# Sequence changes at an antibody interface on a planctomycete RNA-binding protein

## The covered surface

The surface covered by the binder is a mixed one: a strand-rich face with a small nonpolar patch, bordered by several acidic side chains and by flexible loops. It belongs to an RNA-binding protein from Planctomycetaceae, and the sequence shown may be one domain of it.

Target sequence: MPPSILTLDQFLKQQGWVATGGHAKFVIQEGEVTVNGEIDTRRGRKMRIGDLVEWNGEAATVPEGSGALPTDPPAGDPTTNS

The binder is an antibody Fv, a heavy-chain and a light-chain variable domain, each numbered sequentially along the chain as shown.

Starting design, heavy chain then light chain: VH: QVQLVQSGAEVKKPGSSVKVSCKASGGNTKNDNISWVRQAPGQGLEWMGWIKRKNGETNYAQKFQGRVIITADESSNTAYMELNSLKSEDTAVYYCAKTLRFVDNPLAEDSGYLIDIWGQGTMVTVSS VL: DIVLTQTPLSLPVSLGDQASISCRSSQSLVDSEGNTYVHWYLQKPGQSPKLLIYKVSNRASGVPDRFSGSGSGTDFTLKISRVEAEDLGVYFCSQGLDKHPITFGAGTKLELK

This is the structural model for those sequences.
């Protein structure tokens, strides 16, 4: 089966910031994680290449080849300020 | 939604000290790194140093080493920059700024930094 | 310290023009993993700097797509495809490479005519 699209909880694990999906769920749902400057409490948020994720004083950008969606054009990008 | 609100303008005499505060609010800011950057009239931006609020570690630009002290108070979510032995050349707007530490590869020794959110600035005027 | 040299220092434009600003570094800004920590800011008159572009080419949230960044190694460019009045001000490049103090270019003033 082809892999699913990278989600926020999976990115935290891939990044090595959390060891388990349960830990990822907890920090996300507590509002500790931001994506592109906004708190996101959805562990299943689908990630896009170039998304800026912040947690616990550290940041990372979602890279190519991670299983994330391609970068949207700025107009109509659901992860930017509309 | 992070906001950085700085203390008000100050007028100081040469040889004195100034301590500027920077209160963080909004978002989850308790472990954010805070840089201090100044801008003299008609000049560019000059990074002075930073504090990692997670562990209190500081790093100062060589030009300010020995004159600047950056601290943080976790209970009030406030960072401070103190500049000693003021001279007229220290007249500038002083900014605090949230600084992100990139750990794009957590196994690598390298990381990088981004100043993303700036306070409103504090004018410090040093005149005799 | 890593020196960033911006050119030009002053860039007079008409509204609707394309603008291009160069930032050149005294040394490579690429880390051992290929990441490049070059950023661009706009400071409008009487305001704090605001982030436009991070890590060479990523637009900050809310930044219009007429802004683009590019470059590698030591040579970086900010482009504005169609200058609008709200784009006027001073542009700074910056680097944040680990084990170095953060430094800024001297700024480029984008101004009418």
């Amino acid at each position: 089966m082809p892999p699913s699209i990278l989600t926020l909880d999976q990115f935290l694990k891939q990044q090595g910031w959390v060891a388990t999906g349960g830990h990822a769920k907890f920090v996300i749902q507590e509002g500790e994680v931001t994506v592109n400057g906004e708190i996101d409490t959805r562990r299943g948020r689908k990630m896009r290449i170039g998304d800026l994720v912040e947690w616990n004083g550290e940041a990372a950008t979602v890279p190519e080849g991670s299983g994330a969606l391609p970068t949207d054009p700025p107009a109509g990008d659901p992860t930017t300020n509309s | 939604q992070v906001q950085l609100v700085q203390s008000g303008a100050e007028v100081k005499k040469p040889g004195s000290s100034v301590k500027v505060s920077c209160k963080a609010s909004g978002g989850n800011t308790k472990n954010d790194n805070i840089s201090w950057v100044r801008q003299a009239p008609g000049q560019g931006l000059e990074w002075m140093g930073w504090i990692k609020r997670k562990n209190g570690e500081t790093n100062y630009a060589q030009k300010f080493q020995g004159r600047v002290i950056i601290t943080a108070d976790e209970s009030s979510n406030t960072a401070y920059m103190e500049l000693n032995s003021l001279k007229s050349e220290d007249t500038a707007v002083y900014y605090c700024a949230k600084t992100l530490r990139f750990v794009d590869n957590p196994l690598a020794e390298d990381s990088g930094y981004l100043i993303d959110i700036w306070g409103q600035g504090t004018m410090v005027t040093v005149s005799s | 310290d890593i020196v960033l040299t911006q050119t030009p220092l002053s860039l007079p434009v008409s509204l609707g023009d394309q603008a291009s600003i160069s930032c050149r570094s005294s040394q490579s800004l690429v880390d051992s993993e290929g990441n490049t920590y070059v950023h661009w800011y706009l400071q409008k008159p009487g305001q704090s700097p605001k982030l436009l572009i991070y890590k060479v080419s990523n637009r900050a949230s809310g930044v219009p797509d007429r802004f683009s960044g590019s470059g590698s190694g030591t040579d970086f460019t900010l482009k504005i495809s169609r200058v609008e009045a709200e784009d006027l001000g001073v542009y700074f490049c910056s680097q944040g490479l680990d084990k170095h103090p953060i430094t800024f270019g001297a700024g480029t003033k984008l101004e009418l005519k």

On the target, Leu52, Ala59 and Ala60 supply nonpolar surface, Glu54 and Glu58 supply negative charge, and Gln15, Trp17, Asn36, Gly37 and Thr61 lie around them. The heavy-chain CDR-H3 covers most of this area. In the starting design, heavy-chain Lys98 and Arg101 form salt bridges with target Glu54 and Glu58, while heavy-chain Leu100 and Phe102 pack against the nonpolar patch. Light-chain Tyr54 and Lys55 reach target Gly50, Leu52 and Thr61 from the side.

Every structure and every binding effect reported here is computed, plausible perhaps, but not measured. Each design is compared with the template, meaning the best-ranked design so far, and takes its place only if it ranks better.

## The Gln15 edge, the light-chain flank and the Gly37 loop

The first design carries heavy-chain p.Val103Gln, in the middle of CDR-H3. Its predicted affinity is about level with the template's, so the starting design remains the template. Val103 packs on target Glu58, and its backbone hydrogen-bonds to target Gln15 and pairs with the backbone of target Ala59. Gln103 keeps both backbone links and exchanges the packing for a hydrogen bond to target Trp17. The gain and the loss may roughly cancel.

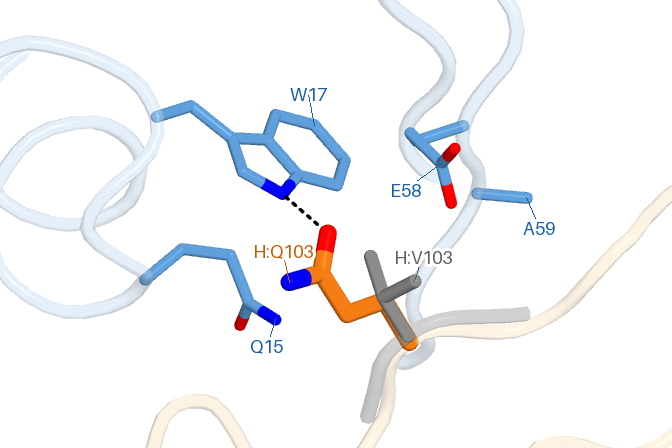
Close-up of heavy-chain p.Val103Gln, with the old side chain in gray, the new one in orange and target residues Gln15, Trp17, Glu58 and Ala59 in blue. The close-ups each come from a single predicted structure, whose polar contacts are dashed; the text goes by what most predictions agree on, which may be fewer bonds.

Light-chain p.Arg59Met alters CDR-L2 at the rim of the interface. The predicted effect is neutral, and the template is unchanged. Arg59 has no steady target contact, whereas Met59 packs on target Pro74. This is a sensible pairing of nonpolar groups, but a single contact at the rim probably adds little.

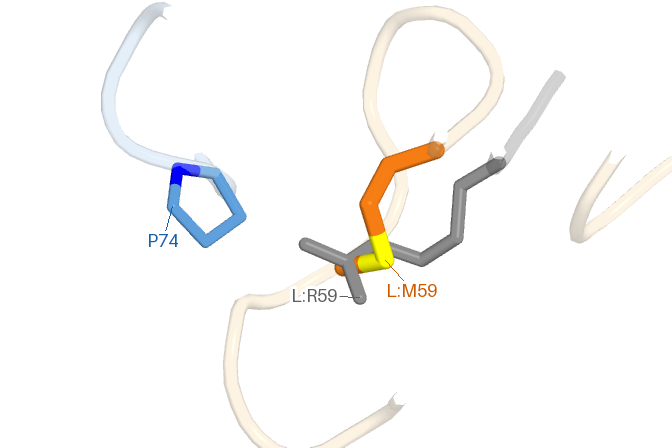
Close-up of light-chain p.Arg59Met, with target residue Pro74 drawn.

Heavy-chain p.Asp116Tyr sits near the end of CDR-H3. The modelled interface improves, and this design becomes the template. Asp116 lies close to target Glu54, a residue of the same charge. Tyr116 instead uses its side chain to hydrogen-bond to the backbone of target Gly37 and packs on target Leu52. Removing a like-charge contact while adding an aromatic ring with a polar hydroxyl plausibly accounts for the gain, though the two effects cannot be separated here.

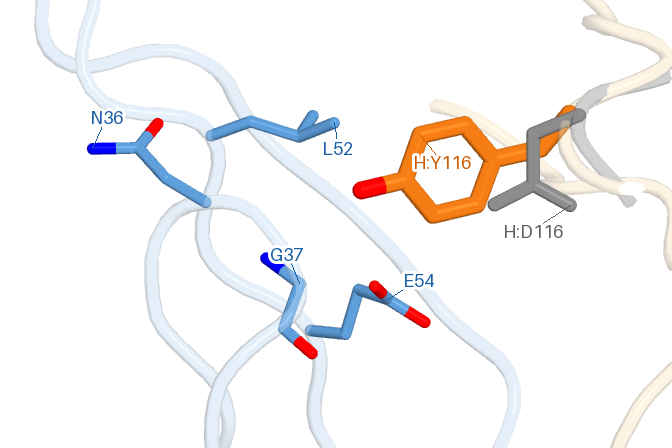
Close-up of heavy-chain p.Asp116Tyr, with target residues Asn36, Gly37, Leu52 and Glu54 drawn.

## The tip of CDR-H3

Heavy-chain p.Phe102Leu changes a nonpolar side chain facing the target's strands. This design ranks better than the template and replaces it. Phe102 packs on target Leu52 and Ala59, and Leu102 keeps only the Ala59 contact. Elsewhere, heavy-chain Tyr116 now also packs on target Gly37, and light-chain Tyr54 and Lys55 pack on target Thr61, while heavy-chain Asn28 loses its packing on target Glu32. The smaller side chain may let its neighbours settle closer to the target.

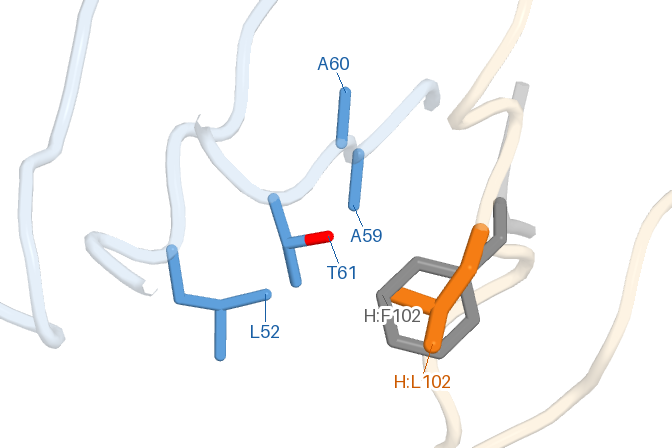
Close-up of heavy-chain p.Phe102Leu, with target residues Leu52, Ala59, Ala60 and Thr61 drawn.

Two positions earlier in the loop, heavy-chain p.Leu100Ile exchanges one nonpolar side chain for another of equal size but different branching. The design is predicted to bind more weakly, so the template stays. Leu100 packs on target Leu52, Glu54 and Ala59; Ile100 retains Leu52 and Ala59 but not Glu54, and light-chain Lys55 loses its packing on target Thr61. Since polarity and size hardly change, the shape of the side chain is the likeliest cause.

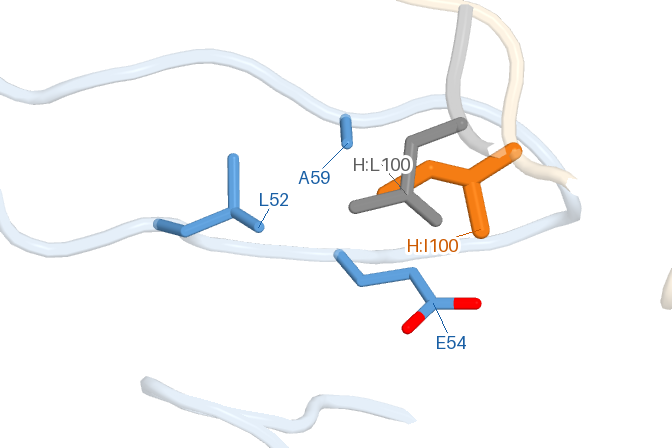
Close-up of heavy-chain p.Leu100Ile, with target residues Leu52, Glu54 and Ala59 drawn.

Heavy-chain p.Arg101Pro removes a positive charge beside an acidic part of the target. Predicted affinity neither rises nor falls appreciably, and the template carries on. In the template, Arg101 holds a backbone-to-backbone hydrogen bond with target Ala59, without a steady salt bridge. Pro101 keeps that bond and packs on target Gly57 and Glu58. The preserved backbone link may explain why losing the charge costs so little.

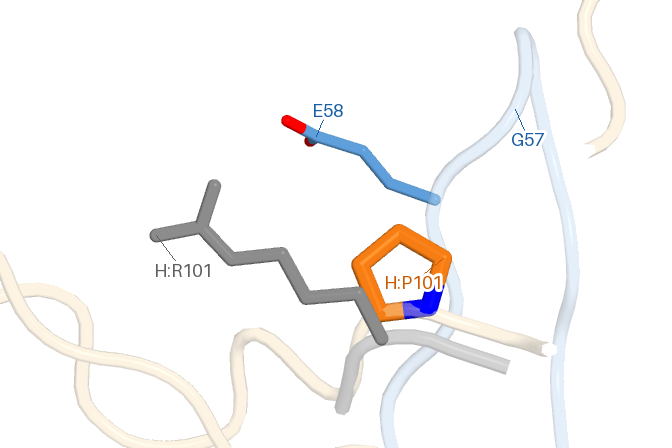
Close-up of heavy-chain p.Arg101Pro, with target residues Gly57 and Glu58 drawn.

## CDR-H1, CDR-H2 and the centre of CDR-H3

Heavy-chain p.Asp32Tyr replaces an acidic CDR-H1 residue near target Glu54. The design ranks level with the template, which is retained. Asp32 faces a like charge; Tyr32 removes it but only grazes target Gly57, although heavy-chain Asn28 gains packing on target Ile39. The ring finds no firm partner, which may be why relieving the charge brings no visible benefit.

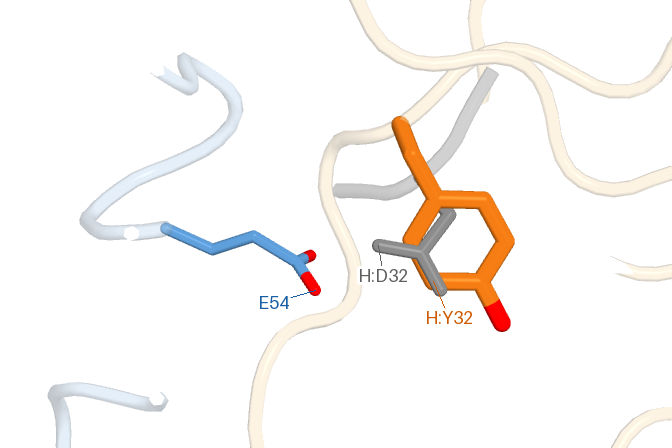
Close-up of heavy-chain p.Asp32Tyr, with target residue Glu54 drawn.

Heavy-chain p.Val103Gln returns, now alongside Leu102 and Tyr116. In this setting the modelled interface improves, and the design becomes the template. As before, the backbone links to target Gln15 and Ala59 persist and Gln103 hydrogen-bonds to target Trp17, but here it also hydrogen-bonds to target Glu58. Heavy-chain Lys54 gains a salt bridge with the same glutamate. In exchange, heavy-chain Arg101 loses its backbone bond with target Ala59, and heavy-chain Tyr116 its packing on target Gly37. The polar amide suits the charged Glu58 better than valine does, and the surrounding sequence seems to decide whether that contact forms.

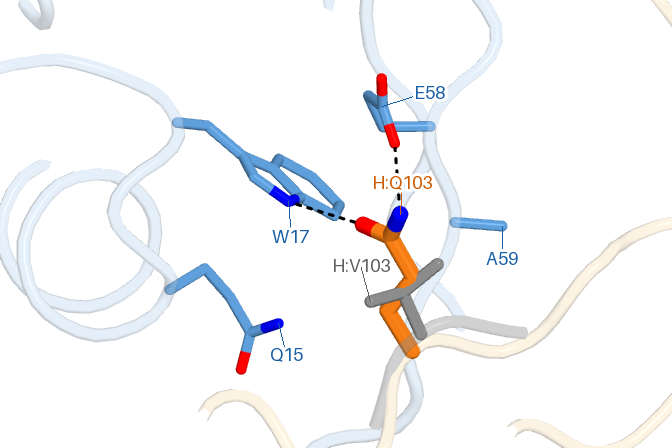
Close-up of heavy-chain p.Val103Gln in the later template, with target residues Gln15, Trp17, Glu58 and Ala59 drawn.

Heavy-chain p.Arg53Ala trims a long, charged CDR-H2 side chain to a methyl group. The predicted effect is close to nil, and the template is kept. Neither Arg53 nor Ala53 has a steady target contact, which fits the result. The hydrogen bond between heavy-chain Asn31 and target Asn56 disappears in this model, apparently without much consequence.

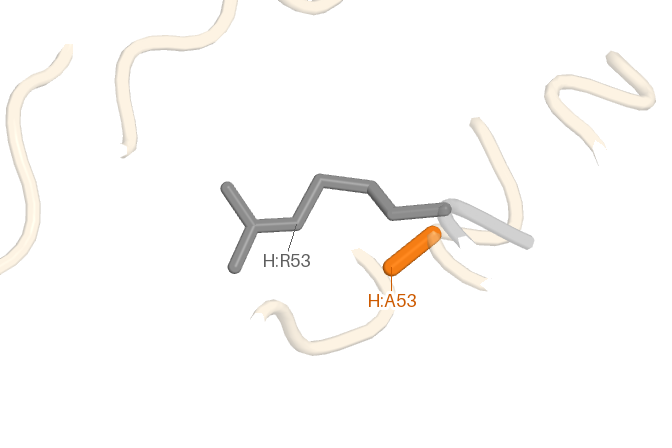
Close-up of heavy-chain p.Arg53Ala; no target residue is close enough to be drawn.

Light-chain p.Asp31Asn neutralises an acidic residue in CDR-L1. It leaves the predicted ranking essentially where it was, and the template does not change. Neither side chain touches the target steadily, so a small effect is unsurprising. Light-chain Asp65 picks up packing on target Ala75.

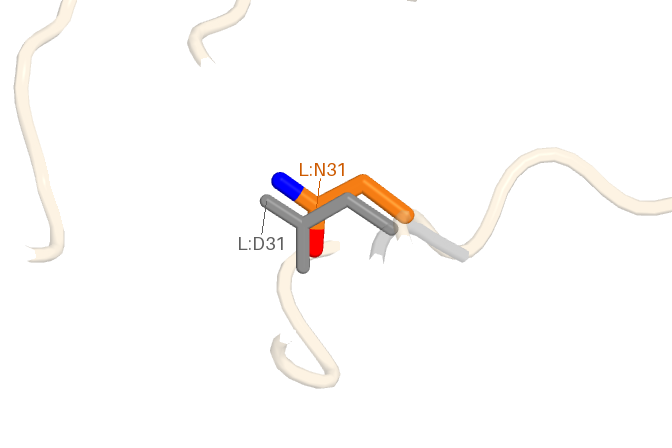
Close-up of light-chain p.Asp31Asn; no target residue is close enough to be drawn.

Heavy-chain p.Asn28Thr returns to CDR-H1, at its outer edge. Predicted affinity is about the same, and the template stands. Asn28 makes only glancing contact with target Glu32, while Thr28 packs on target Ile39. Threonine's methyl group suits isoleucine, but the contact is probably too peripheral to matter much.

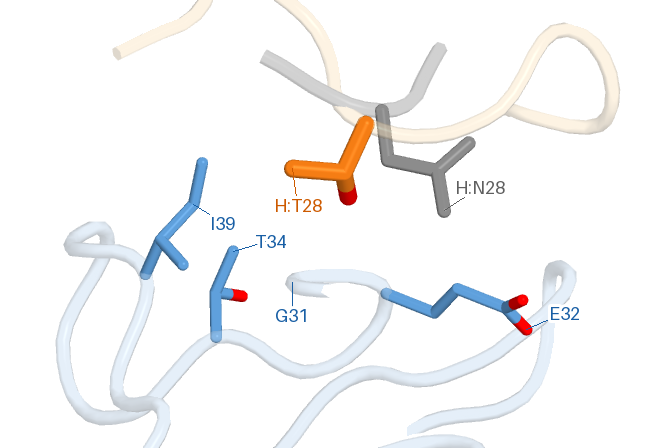
Close-up of heavy-chain p.Asn28Thr, with target residues Gly31, Glu32, Thr34 and Ile39 drawn.

Heavy-chain p.Asp110Asn removes a negative charge from a part of CDR-H3 that points away from the target. The design ranks on a par with the template, which remains in use. With no steady target contact before or after, the model offers little reason to expect a change.

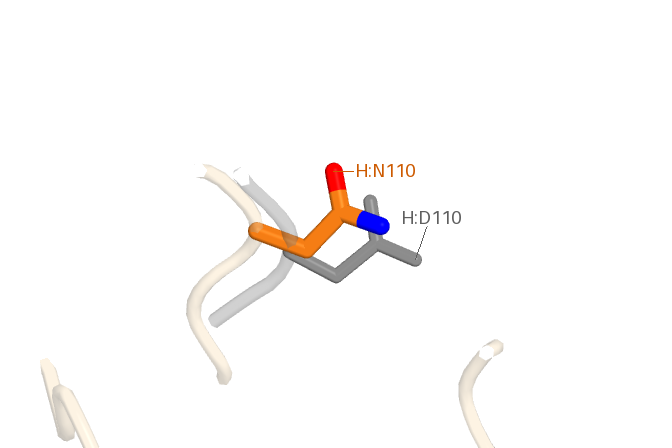
Close-up of heavy-chain p.Asp110Asn; no target residue is close enough to be drawn.

## The nonpolar patch, the Gly50 strand and the rim

Heavy-chain p.Leu102Asn puts a polar amide where the template has a nonpolar side chain. The modelled interface deteriorates sharply, and the replacement is not kept. Leu102 packs on target Ala59; Asn102 merely brushes Leu52, Ala59, Ala60 and Thr61. Heavy-chain Gln103 loses its hydrogen bonds to target Trp17 and Glu58, and heavy-chain Lys54 its salt bridge with Glu58. New contacts from heavy-chain Asn28, Asn31 and Arg101, the last a salt bridge with Glu58, do not compensate in the prediction. A polar group is probably a poor match for this nonpolar patch.

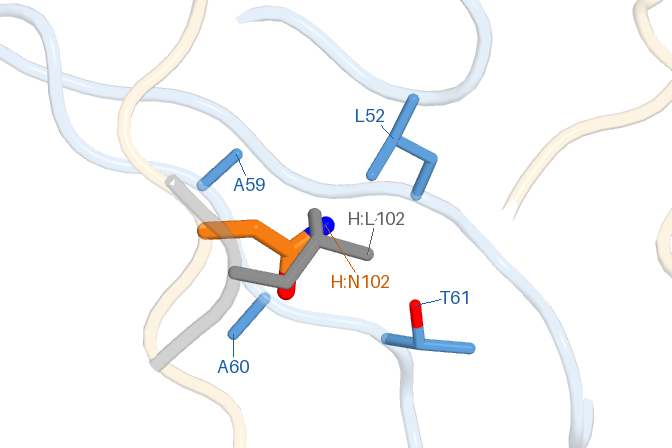
Close-up of heavy-chain p.Leu102Asn, with target residues Leu52, Ala59, Ala60 and Thr61 drawn.

Heavy-chain p.Asn28His tests a larger, aromatic side chain at the CDR-H1 edge. Its predicted affinity matches the template's, which again carries forward. Where Asn28 only skims target Glu32, the His28 side chain hydrogen-bonds to the backbone of target Gly31 and packs on Gly31 and Glu32. The contacts alone would suggest a gain, so they do not explain the flat result.

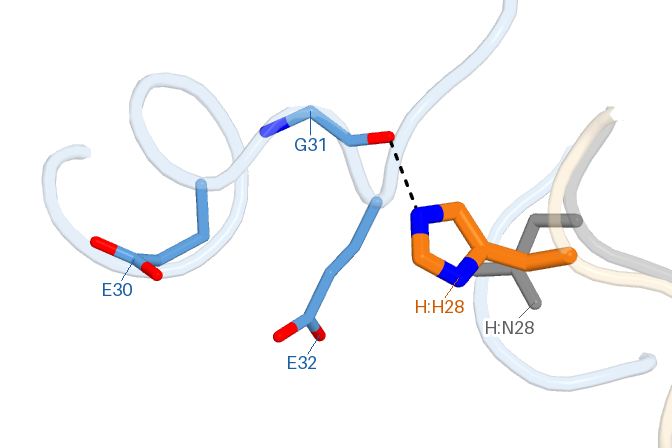
Close-up of heavy-chain p.Asn28His, with target residues Glu30, Gly31 and Glu32 drawn.

Light-chain p.Ser61Thr adds one methyl group in CDR-L2. The predicted ranking barely moves, and the template is unaltered. Both Ser61 and Thr61 of the light chain make only slight contact with target Asn36, consistent with so small a chemical change.

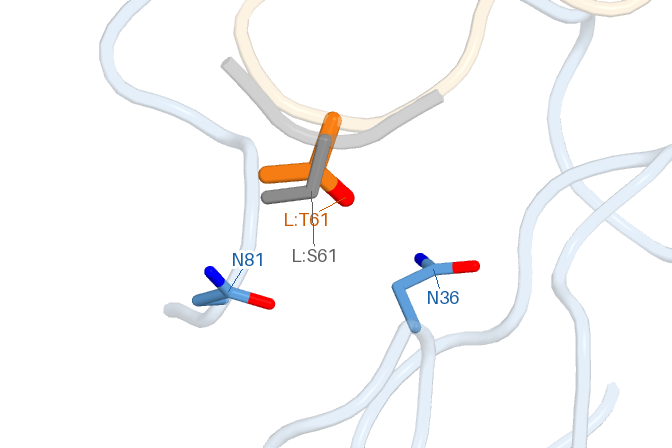
Close-up of light-chain p.Ser61Thr, with target residues Asn36 and Asn81 drawn.

Light-chain p.Tyr54Trp enlarges an aromatic framework residue next to CDR-L2. The design is predicted to bind much more weakly, and the template is retained. The Tyr54 side chain hydrogen-bonds to the backbone of target Gly50 and packs on target Thr61. Trp54 packs on Leu52 and Thr61 but loses the Gly50 bond. Heavy-chain Leu102 also loses its packing on target Ala59, heavy-chain Gln103 its bond to Glu58, and heavy-chain Lys54 its salt bridge there, despite new contacts from heavy-chain Arg101 and Asp104. The bulkier ring probably disturbs the fit around it as well as giving up tyrosine's hydrogen bond.

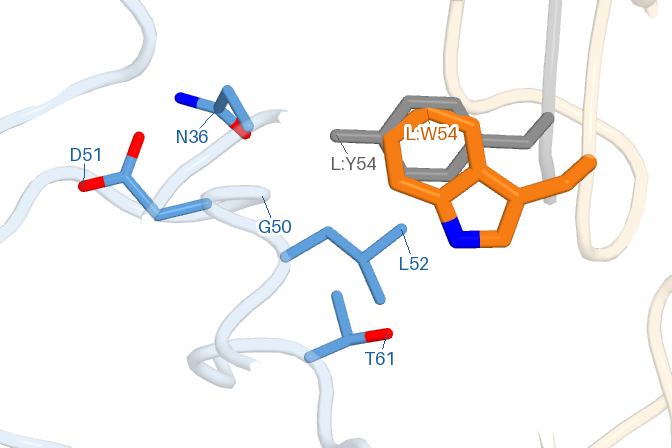
Close-up of light-chain p.Tyr54Trp, with target residues Asn36, Gly50, Asp51, Leu52 and Thr61 drawn.

Light-chain p.Arg59Gly strips the side chain from a CDR-L2 position already seen with methionine. No clear predicted effect follows, and the template holds. Arg59 lightly touches target Asp72, and Gly59 has no steady contact. Despite the opposite charges, so loose a contact probably contributes little.

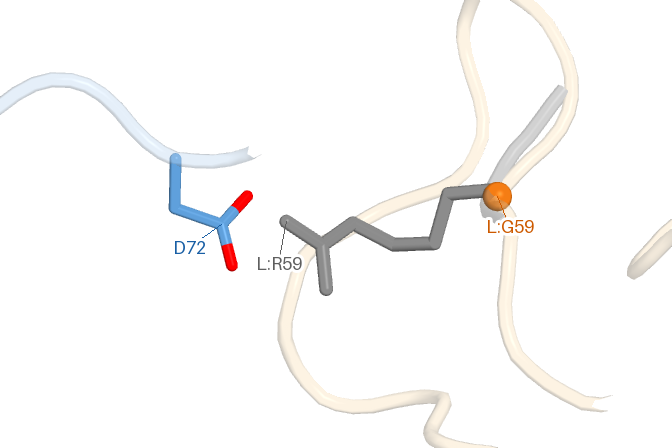
Close-up of light-chain p.Arg59Gly, with target residue Asp72 drawn.

Heavy-chain p.Asp32Asn removes the CDR-H1 charge near target Glu54 while nearly preserving side-chain size. The predicted affinity is again about equal, and the template is not replaced. Asn32 makes no steady target contact. As with tyrosine here, losing the like charge brings no clear gain, so any repulsion at this position is probably weak.

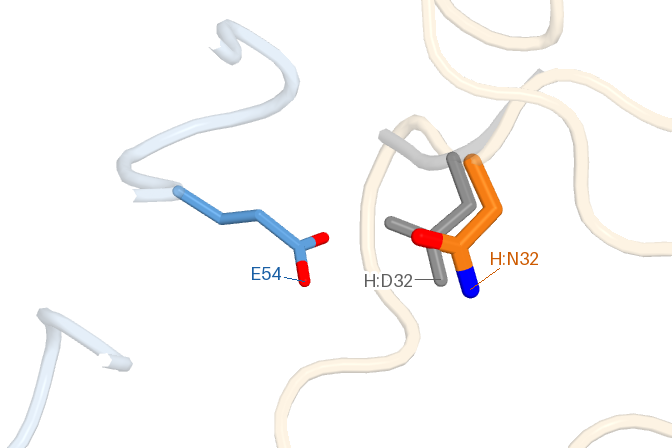
Close-up of heavy-chain p.Asp32Asn, with target residue Glu54 drawn.

## The resulting design and what this target wants

The best-ranked design overall combines heavy-chain p.Asp116Tyr + p.Phe102Leu + p.Val103Gln. It is predicted to bind far more tightly than the starting design, and its modelled interface is a confident one.

Best design, heavy chain then light chain: VH: QVQLVQSGAEVKKPGSSVKVSCKASGGNTKNDNISWVRQAPGQGLEWMGWIKRKNGETNYAQKFQGRVIITADESSNTAYMELNSLKSEDTAVYYCAKTLRLQDNPLAEDSGYLIYIWGQGTMVTVSS VL: DIVLTQTPLSLPVSLGDQASISCRSSQSLVDSEGNTYVHWYLQKPGQSPKLLIYKVSNRASGVPDRFSGSGSGTDFTLKISRVEAEDLGVYFCSQGLDKHPITFGAGTKLELK

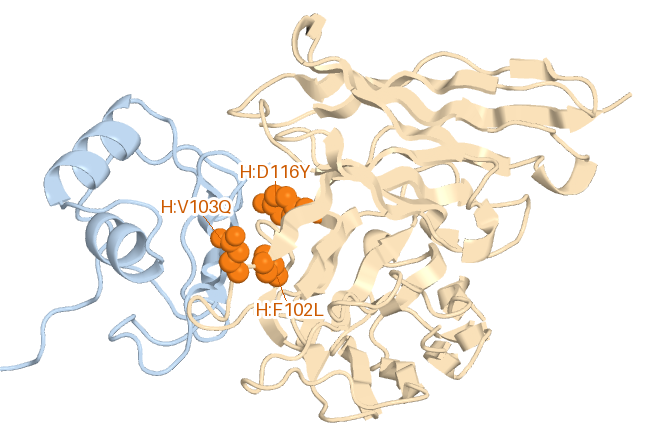
The whole final complex, with the target in pale blue, the binder in pale orange and the side chains that differ from the starting design as orange spheres.

The predictions favor a binder that meets this target mainly through heavy-chain CDR-H3, supported by light-chain Tyr54. Position 102 of the heavy chain needs a nonpolar side chain of moderate size against target Ala59: leucine ranks above phenylalanine, and asparagine far below leucine. Position 100 favors leucine over isoleucine, which points to shape as well as polarity.

At heavy-chain position 103, glutamine can serve target Trp17 and Glu58, but its predicted benefit appears only once Leu102 and Tyr116 are present; which of the two matters is not isolated. At position 116, tyrosine is favored over aspartate, whose charge lies near target Glu54. That is not a general rule about charge, because neutralising Asp32, also near Glu54, changes little.

Light-chain position 54 favors tyrosine, which joins an aromatic ring to a hydrogen bond with target Gly50; the larger tryptophan is best avoided. Heavy-chain Lys98, with its salt bridge to target Glu54, and heavy-chain Asp104 and light-chain Lys55, with their hydrogen bonds to target Thr61, look useful in the model but are never varied, so their worth remains untested.

The replacements tried at heavy-chain positions 28, 32, 53 and 110, and at light-chain positions 31, 59 and 61, make little predicted difference. New contacts at the rim, even reasonable ones, are therefore weak evidence of tighter binding. The predictions favor protecting the nonpolar centre and its neighbouring polar contacts first.